Scientist: The target is a SaV-like protein, with this sequence: MLKQTTTHRPLYEIATEIRRDWSAQKKQFPYAAPYREAMADLTHISDMYGADTAQSVVLYFLSNAASWRGDTAKRIKQELKDIVKANGYKM

The starting binder is a nanobody: QVQLQESGGGLVQPGGSLRLSCAASGFTVSSSRMSWVRQAPGEGREWVSFIFSGGSGTYYADSVKGRFTIARDNVKNTLYLLMDSLKSDDTAVYYCAKPGDGPPAEEYDYWGQGTQVTVSS

Backbone model:
């Protein structure tokens, strides 16, 4: 039986882009940073993460990243929102 | 009532080691996400380390990777930060912190009073 999966780029690639943008802005986002690093261990939104899920990690990141702004931030936040929505999360 | 109390800070030479403790009450450390955050004089808060509930993962800022270890002792209900190879750049007040049960915000709900770490030759 084929498993229906959400197609998206790996979460660890998204985490790498986030790291680059924070470095370019010369800013630290101390409340979101742990969740960025957790995403660097993850590939797909359906991955398990011990007692948490990749989806919960992404949601924690989004809720803690409100002060991260700019064109890259807008694009990545929307990308992450689209990923969790496609995985069944109600916005 | 949630309370956090840091201890173990002090003056140390570069290359030295310290173990910070965060004694917790009012919740179970092993079932909580917890963070170490530091603040140097005149600087903003800098995330140092994080531990997920149930031991799912530990994470570190690039500036401390390979030198610092976050750990906990469930019997003592205490969070630790083991710091090795200390540098002058590590000088700061170190706080343990925890999010609350409500919707996340860009802030931790509970903070300790902090413990001073000074690395000086």
């Amino acid at each position: 039986m084929l498993k229906q999966t959400t197609t998206h780029r790996p979460l660890y690639e998204i985490a790498t882009e986030i790291r680059r943008d924070w470095s370019a802005q010369k800013k630290q986002f101390p409340y979101a940073a742990p969740y960025r690093e957790a995403m660097a261990d993850l590939t797909h939104i359906s991955d398990m993460y011990g007692a948490d899920t990749a989806q919960s990690v992404v949601l924690y990141f989004l809720s803690n990243a409100a002060s991260w702004r700019g064109d890259t931030a807008k694009r990545i936040k929307q990308e992450l929102k689209d990923i969790v929505k496609a995985n069944g999360y109600k916005m | 009532q949630v309370q956090l109390q840091e201890s173990g800070g002090g003056l140390v030479q570069p290359g030295g080691s310290l173990r910070l403790s965060c004694a917790a009450s009012g919740f179970t450390v092993s079932s909580s996400r917890m963070s170490w955050v530091r603040q140097a004089p005149g600087e903003g808060r800098e995330w140092v380390s994080f531990i997920f509930s149930g031991g799912s993962g530990t994470y570190y800022a690039d500036s401390v990777k390979g030198r610092f270890t976050i750990a906990r002792d469930n019997v003592k209900n205490t969070l630790y930060l083991l710091m090795d190879s200390l540098k002058s750049d590590d000088t700061a007040v170190y706080y343990c912190a925890k999010p609350g049960d409500g919707p996340p915000a860009e802030e931790y709900d509970y903070w300790g009073q902090g413990t001073q770490v000074t690395v000086s030759s």

Where do they meet?

Colleague: Every structure and effect here comes from computation rather than measurement. Numbering runs sequentially along each chain, without an antibody scheme.

The site is largely helical, with flanking loops. The binder's Phe50 and Phe52, in CDR2, cover target Pro34, Tyr35, Ala38 and Tyr49, while its Arg33, in CDR1, reaches target Tyr35 and Tyr60. CDR3 meets target Tyr31 and the stretch from Ser63 to Ser67. The framework adds packing through Trp47 and salt bridges to target Arg19 and Glu37.

Scientist: Is G100A worth making in the binder?

Colleague: Probably, yes; a gain in binding is predicted. Neither glycine nor alanine at this CDR3 position holds a steady contact with the target, so the contacts don't explain it. Alanine may restrict the loop's flexibility. This mutant becomes the incumbent, the best design so far and the base for further mutations.

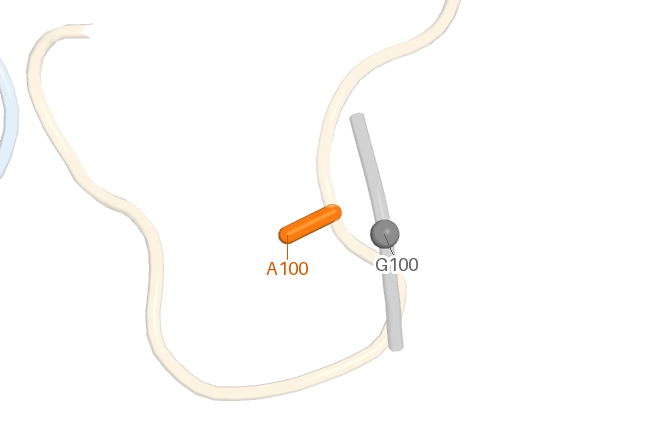
G100A is shown with the old side chain gray and the new one orange; target residues, blue in close-ups, are too distant to be drawn here. In every panel, a dashed line is a polar contact in that particular model; some don't hold up in repeat predictions, and the text doesn't count them.

Scientist: Does a mutant with S53A, G102R, P104Y and E107P retain, exceed or fall short of the incumbent's binding?

Colleague: It is predicted to exceed it, and all four mutations carry forward. In CDR3, Tyr104 adds a backbone hydrogen bond to target Ser63, and Pro107 rests against target Tyr31, where glutamate makes a hydrogen bond. Binder Ala53 and Arg102 only graze the target.

Elsewhere, binder Arg33 and the Asp101 backbone gain hydrogen bonds to target Tyr60, and binder Pro103 meets target Leu59, while binder Glu106 loses contacts. The loop may be better seated, but no single mutation can take the credit.

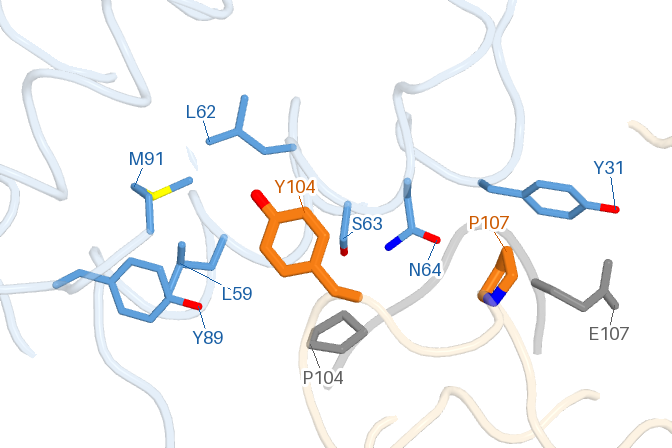
P104Y and E107P are shown near target Tyr31, Leu59 and Ser63, with the old binder laid onto the new pose.

Scientist: True or false: F50T would impair recognition of the target.

Colleague: False; predicted recognition stays about the same. Threonine in this CDR2 position keeps the contact with target Pro34 but loses phenylalanine's contact with target Tyr35, suggesting the ring is dispensable. The incumbent keeps Phe50.

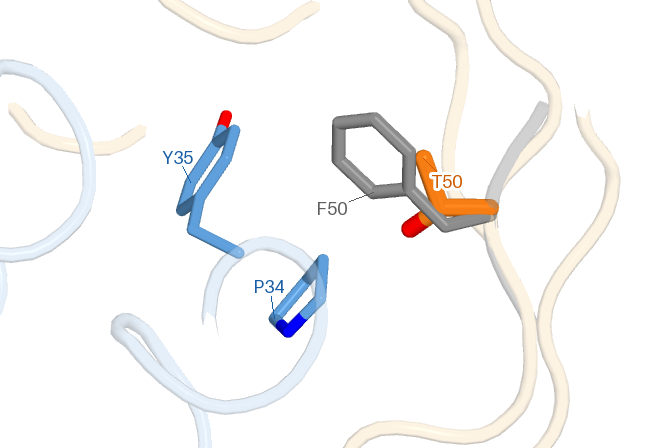
F50T is shown beside target Pro34 and Tyr35.

Scientist: How would R33V with F50M change engagement with the target?

Colleague: They greatly weaken predicted engagement. Binder Val33 still touches target Tyr60 but cannot make arginine's hydrogen bonds to target Tyr35 and Tyr60. Binder Met50 keeps phenylalanine's packing partners, while framework contacts shift toward target Tyr31. The lost hydrogen bonds are a plausible cause, though the pair doesn't isolate it.

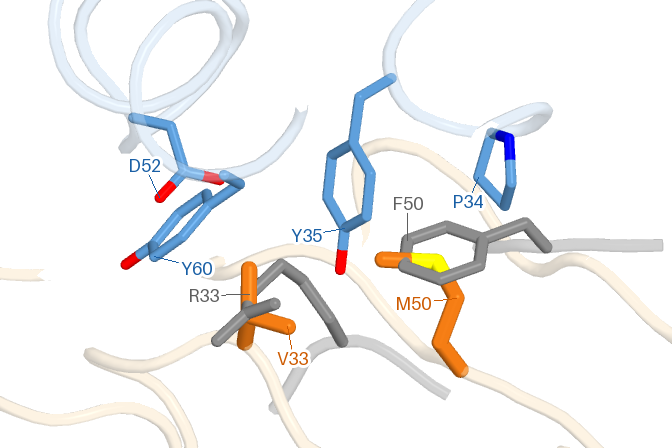
R33V and F50M are shown with target Pro34, Tyr35, Asp52 and Tyr60.

Scientist: What about R33H alone? Worth it?

Colleague: Probably not; binding is predicted to fall steeply. Histidine stays against target Tyr60, but the hydrogen bonds to the target tyrosines disappear. Although polar, it probably lacks the reach of arginine's long side chain.

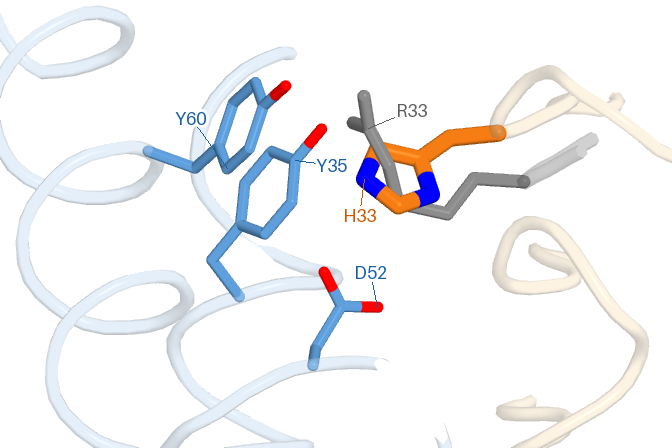
R33H is shown with target Tyr35, Asp52 and Tyr60.

Scientist: Does F50P with F52G match, beat or trail the incumbent?

Colleague: It trails far behind in predicted binding, with no reliable pose from which to read contacts. The mutations remove the CDR2 rings covering target Pro34, Tyr35, Ala38 and Tyr49. Proline and glycine could also disturb the binder's local backbone.

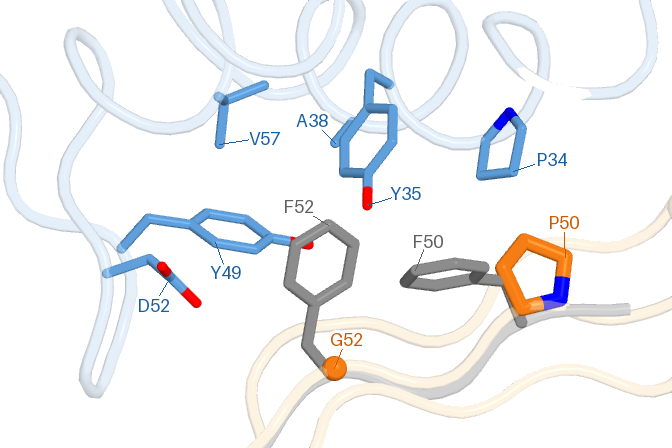
F52G and F50P are shown near target Pro34, Tyr35, Ala38 and Tyr49, with the mutant laid onto the earlier design's pose.

Scientist: True or false: R33K, F50G, G57A and Y104P together would impair recognition.

Colleague: True, and severely, according to the prediction. The mutant's placement is uncertain, so its contacts are unknown. Lysine keeps the charge of binder Arg33 but lacks its branched hydrogen-bonding group, and glycine removes the side chain facing target Pro34. The other mutations alter positions beside target Tyr49 and Ser63, so the blame can't be assigned.

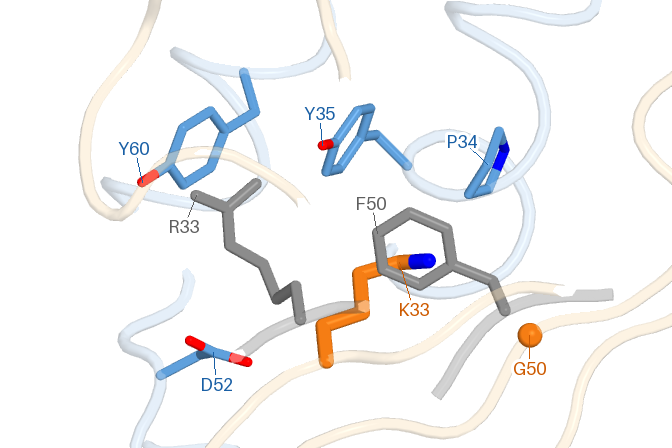
R33K and F50G are shown with target Pro34, Tyr35, Asp52 and Tyr60.

Scientist: What would R33K, F52Q, A53K and D101R do to engagement?

Colleague: They are expected to weaken it greatly, again with no dependable pose. In the incumbent, these positions supply hydrogen bonds to target Tyr35 and Tyr60 and packing around target Ala38. Disturbing those while adding positive charge could hurt in several ways.

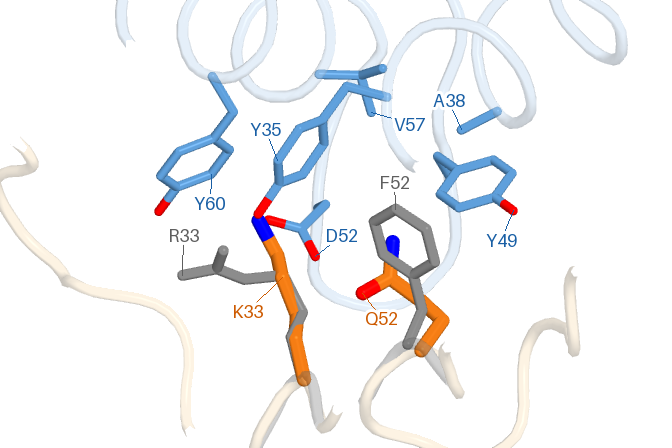
F52Q and R33K are shown near target Tyr35, Ala38, Tyr49 and Tyr60, with the mutant laid onto the earlier design's pose.

Scientist: Is F52I worthwhile by itself?

Colleague: Probably not; predicted binding falls. Isoleucine keeps phenylalanine's contact with target Tyr49 but loses target Tyr35 and Ala38. A new backbone hydrogen bond between binder Ala53 and target Ala51 apparently doesn't compensate. Shape seems to matter here as well as hydrophobicity.

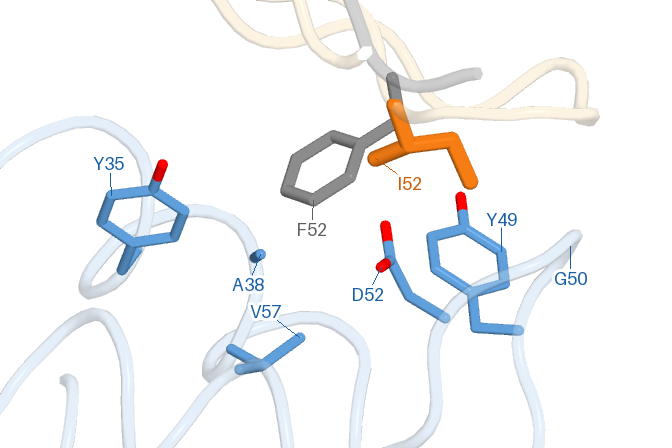
F52I is shown with target Tyr35, Ala38 and Tyr49.

Scientist: Where does a mutant with G57L, D101I, Y104D and P107L stand against the incumbent?

Colleague: Its predicted binding falls far short, and its pose is too uncertain to explain why. Leucine adds bulk where binder Gly57 skims target Tyr49. The other mutations rework CDR3 where it meets target Tyr60, Ser63 and Tyr31, possibly changing the loop's shape.

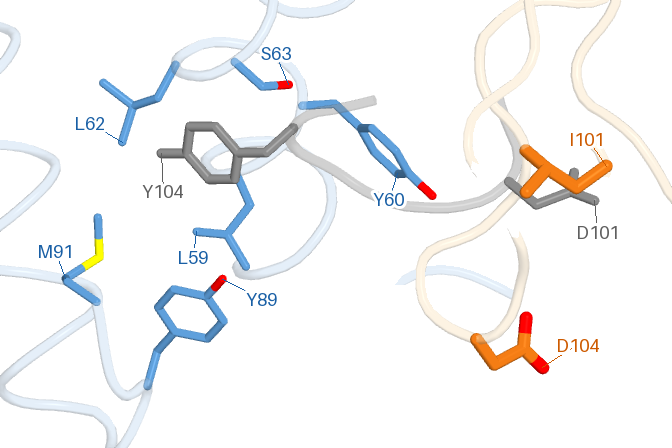
Y104D and D101I are shown near target Leu59, Tyr60 and Ser63, with the mutant laid onto the earlier design's pose.

Scientist: True or false: S56D with A100L would impair recognition.

Colleague: True; a large loss is predicted. Binder Ser56 only brushes target Tyr49 and Gly50, whereas aspartate sits against that glycine and hydrogen-bonds to the backbone of target Ala51. Binder Leu100, like alanine, hardly reaches target Tyr60. These contacts don't explain the loss. Repulsion from target Asp52 or crowding within CDR3 is possible.

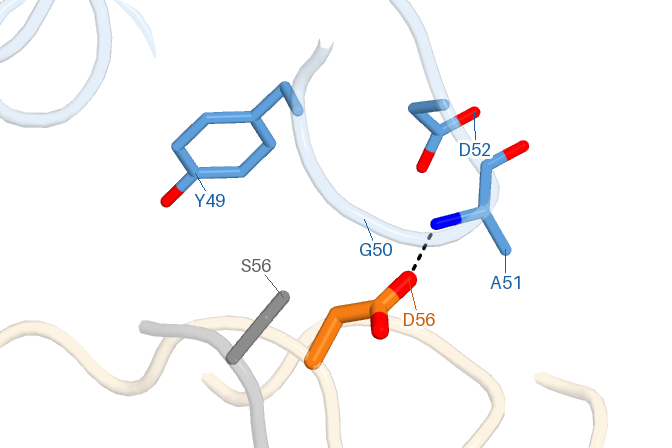
S56D is shown with target Tyr49, Gly50, Ala51 and Asp52.

Scientist: How would S56G with Y59K affect engagement?

Colleague: They strengthen predicted engagement, and this mutant becomes the incumbent. In CDR2, Tyr59 lies across target Glu37, Ala38, Asp41 and Tyr49, hydrogen-bonding to the last two. Lysine instead forms a salt bridge with target Asp41 and a hydrogen bond to the backbone of target Glu37, which plausibly suits this acidic patch.

Binder Gly56 gains a backbone hydrogen bond to target Tyr49, and the backbones of binder Ala53 and target Ala51 pair up. Either mutation, or both, could account for the gain.

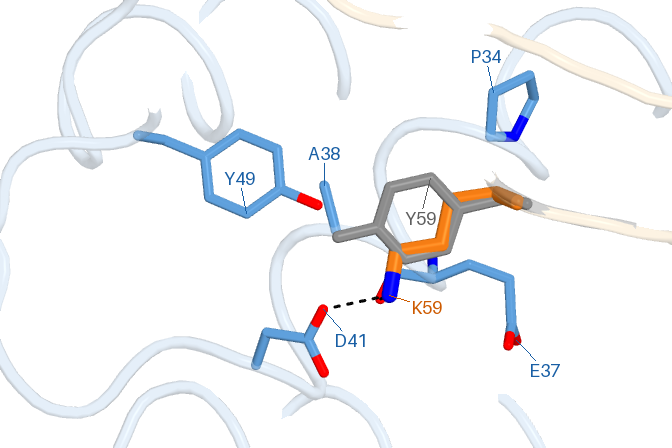
Y59K is shown with target Glu37, Ala38, Asp41 and Tyr49.

Scientist: Would F52D be worth making?

Colleague: Probably not; predicted binding drops sharply. Aspartate keeps no stable contact where the ring meets target Tyr35, Ala38 and Tyr49. The pose shifts, and binder Lys65 loses its salt bridge to target Glu37. A short, charged side chain seems poorly suited to this aromatic patch.

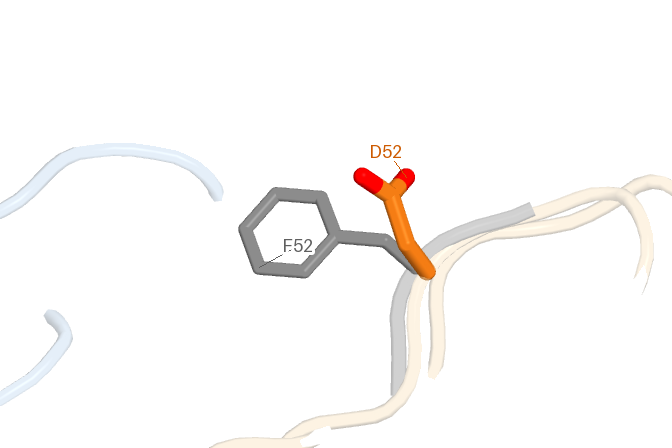
F52D is shown with the old binder laid onto the new pose and no target residue near enough to draw.

Scientist: Does R33L with A53F retain, exceed or fall short of the incumbent's binding?

Colleague: It is predicted to fall far short, without a trustworthy pose. Leucine's side chain cannot hydrogen-bond to target Tyr35 or Tyr60. Phenylalanine might also crowd the backbone pairing with target Ala51, but the effects can't be separated.

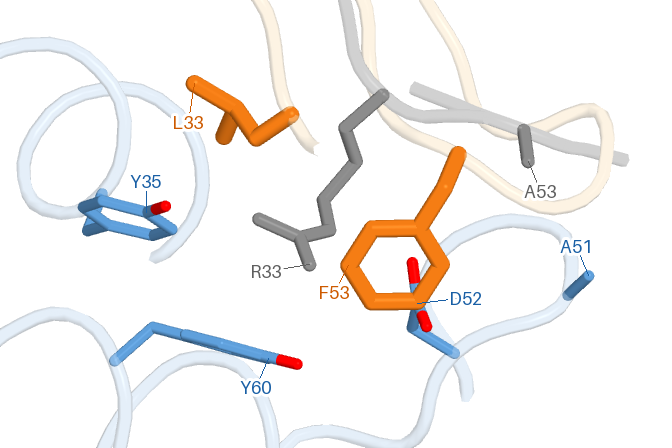
R33L and A53F are shown with target Tyr35, Ala51, Asp52 and Tyr60.

Scientist: True or false: R33H, G56S, A100G and Y108F would impair recognition.

Colleague: True; the predicted impairment is large. Histidine again loses the hydrogen bonds to target Tyr35 and Tyr60. Binder Ser56 bonds to target Ala51 instead of Tyr49, binder Gly100 has no steady contact, and binder Phe108 stays against target Tyr31. The backbone hydrogen bonds from binder Ala53 and Asp101 also go. R33H is damaging alone in an earlier incumbent, so it probably contributes.

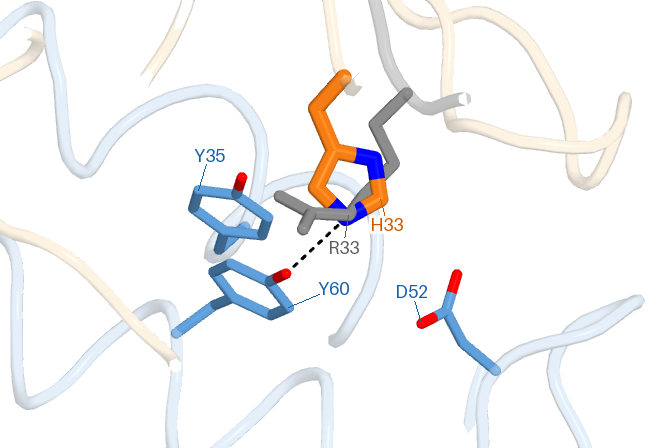
R33H is shown beside target Tyr35, Asp52 and Tyr60.

Scientist: How would R33W change engagement?

Colleague: It weakens modelled engagement greatly. Tryptophan lies against target Tyr35, Asp52 and Tyr60 and hydrogen-bonds to that aspartate, and new backbone bonds appear nearby. However, arginine's hydrogen bonds to the tyrosines vanish, as do binder Ala53's backbone bond and binder Lys65's salt bridge. The new contacts apparently can't replace the old ones.

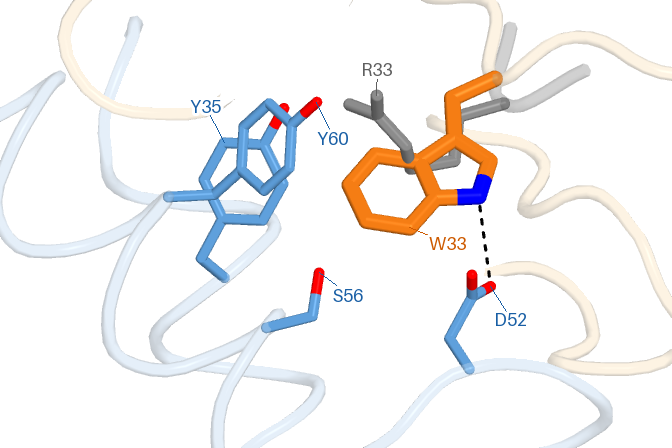
R33W is shown with target Tyr35, Asp52, Ser56 and Tyr60.

Scientist: Are F52W, K59Y, D101P and Y104P worth making together?

Colleague: Probably not; a steep fall in binding is predicted. Binder Trp52 keeps phenylalanine's partners and also reaches target Asp52, Val57 and Tyr60, while binder Tyr59 regains its earlier contacts at the cost of the salt bridge. The CDR3 prolines lose the backbone hydrogen bonds to target Tyr60 and Ser63. Proline constrains the backbone and has no amide hydrogen, which may matter, though no mutation is isolated.

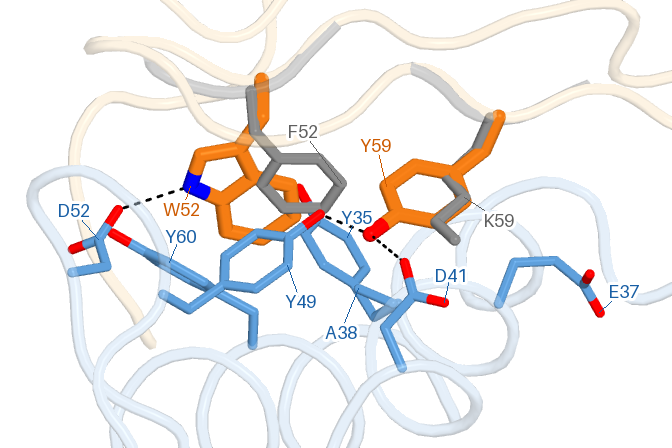
F52W and K59Y are shown with target Tyr35, Glu37, Asp41, Tyr49 and Tyr60.

Scientist: Does a mutant with R33F, F50W, F52I and P103V match, beat or trail the incumbent?

Colleague: It trails by a wide margin in predicted binding and can't be placed with confidence. It removes binder Arg33 and Phe52, both sensitive to single mutations, which may be explanation enough. It also adds bulk facing target Pro34 and replaces the proline against target Leu59 and Tyr60.

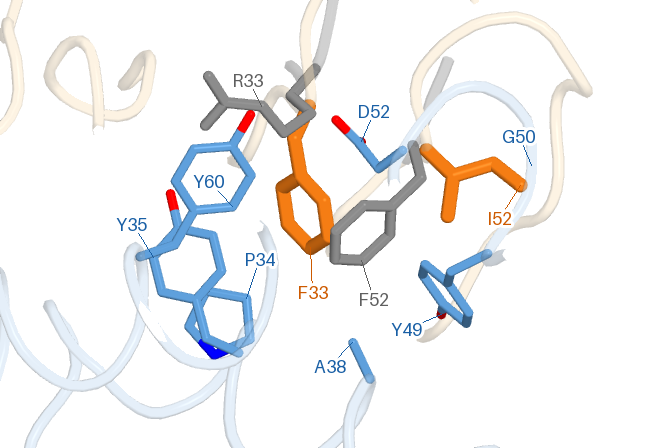
R33F and F52I are shown with target Tyr35, Ala38, Tyr49 and Tyr60.

Scientist: Which design is best overall?

Colleague: The incumbent carrying S53A, S56G, Y59K, G100A, G102R, P104Y and E107P. Its predicted binding is far better than the starting design's, and its interface is modelled with confidence. Its sequence is: QVQLQESGGGLVQPGGSLRLSCAASGFTVSSSRMSWVRQAPGEGREWVSFIFAGGGGTKYADSVKGRFTIARDNVKNTLYLLMDSLKSDDTAVYYCAKPADRPYAEPYDYWGQGTQVTVSS

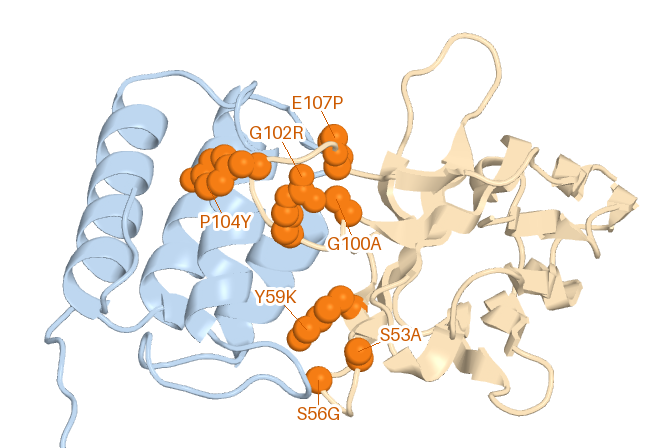
The whole final complex is shown with the target pale blue, the binder pale orange and side chains that differ from the start as orange spheres.

Scientist: What does this target want from a binder?

Colleague: The predictions most clearly favor arginine at binder position 33, hydrogen-bonding to target Tyr35 and Tyr60, and phenylalanine at binder position 52, spanning target Tyr35, Ala38 and Tyr49. Binder position 50 tolerates threonine, and position 100 favors alanine over glycine.

On evidence from combined mutations, they also favor binder Lys59 beside target Glu37 and Asp41, and small residues at binder positions 53 and 56, whose backbones approach the target loop. The favored CDR3 makes backbone hydrogen bonds to target Tyr60 and Ser63 and sets its Pro107 against target Tyr31.

They argue against replacing binder Arg33, even with a residue that touches more of the target, and against trading binder Phe52 for a smaller or charged side chain. Mutants with prolines at binder positions 101 or 104 also fare poorly, though always alongside other mutations.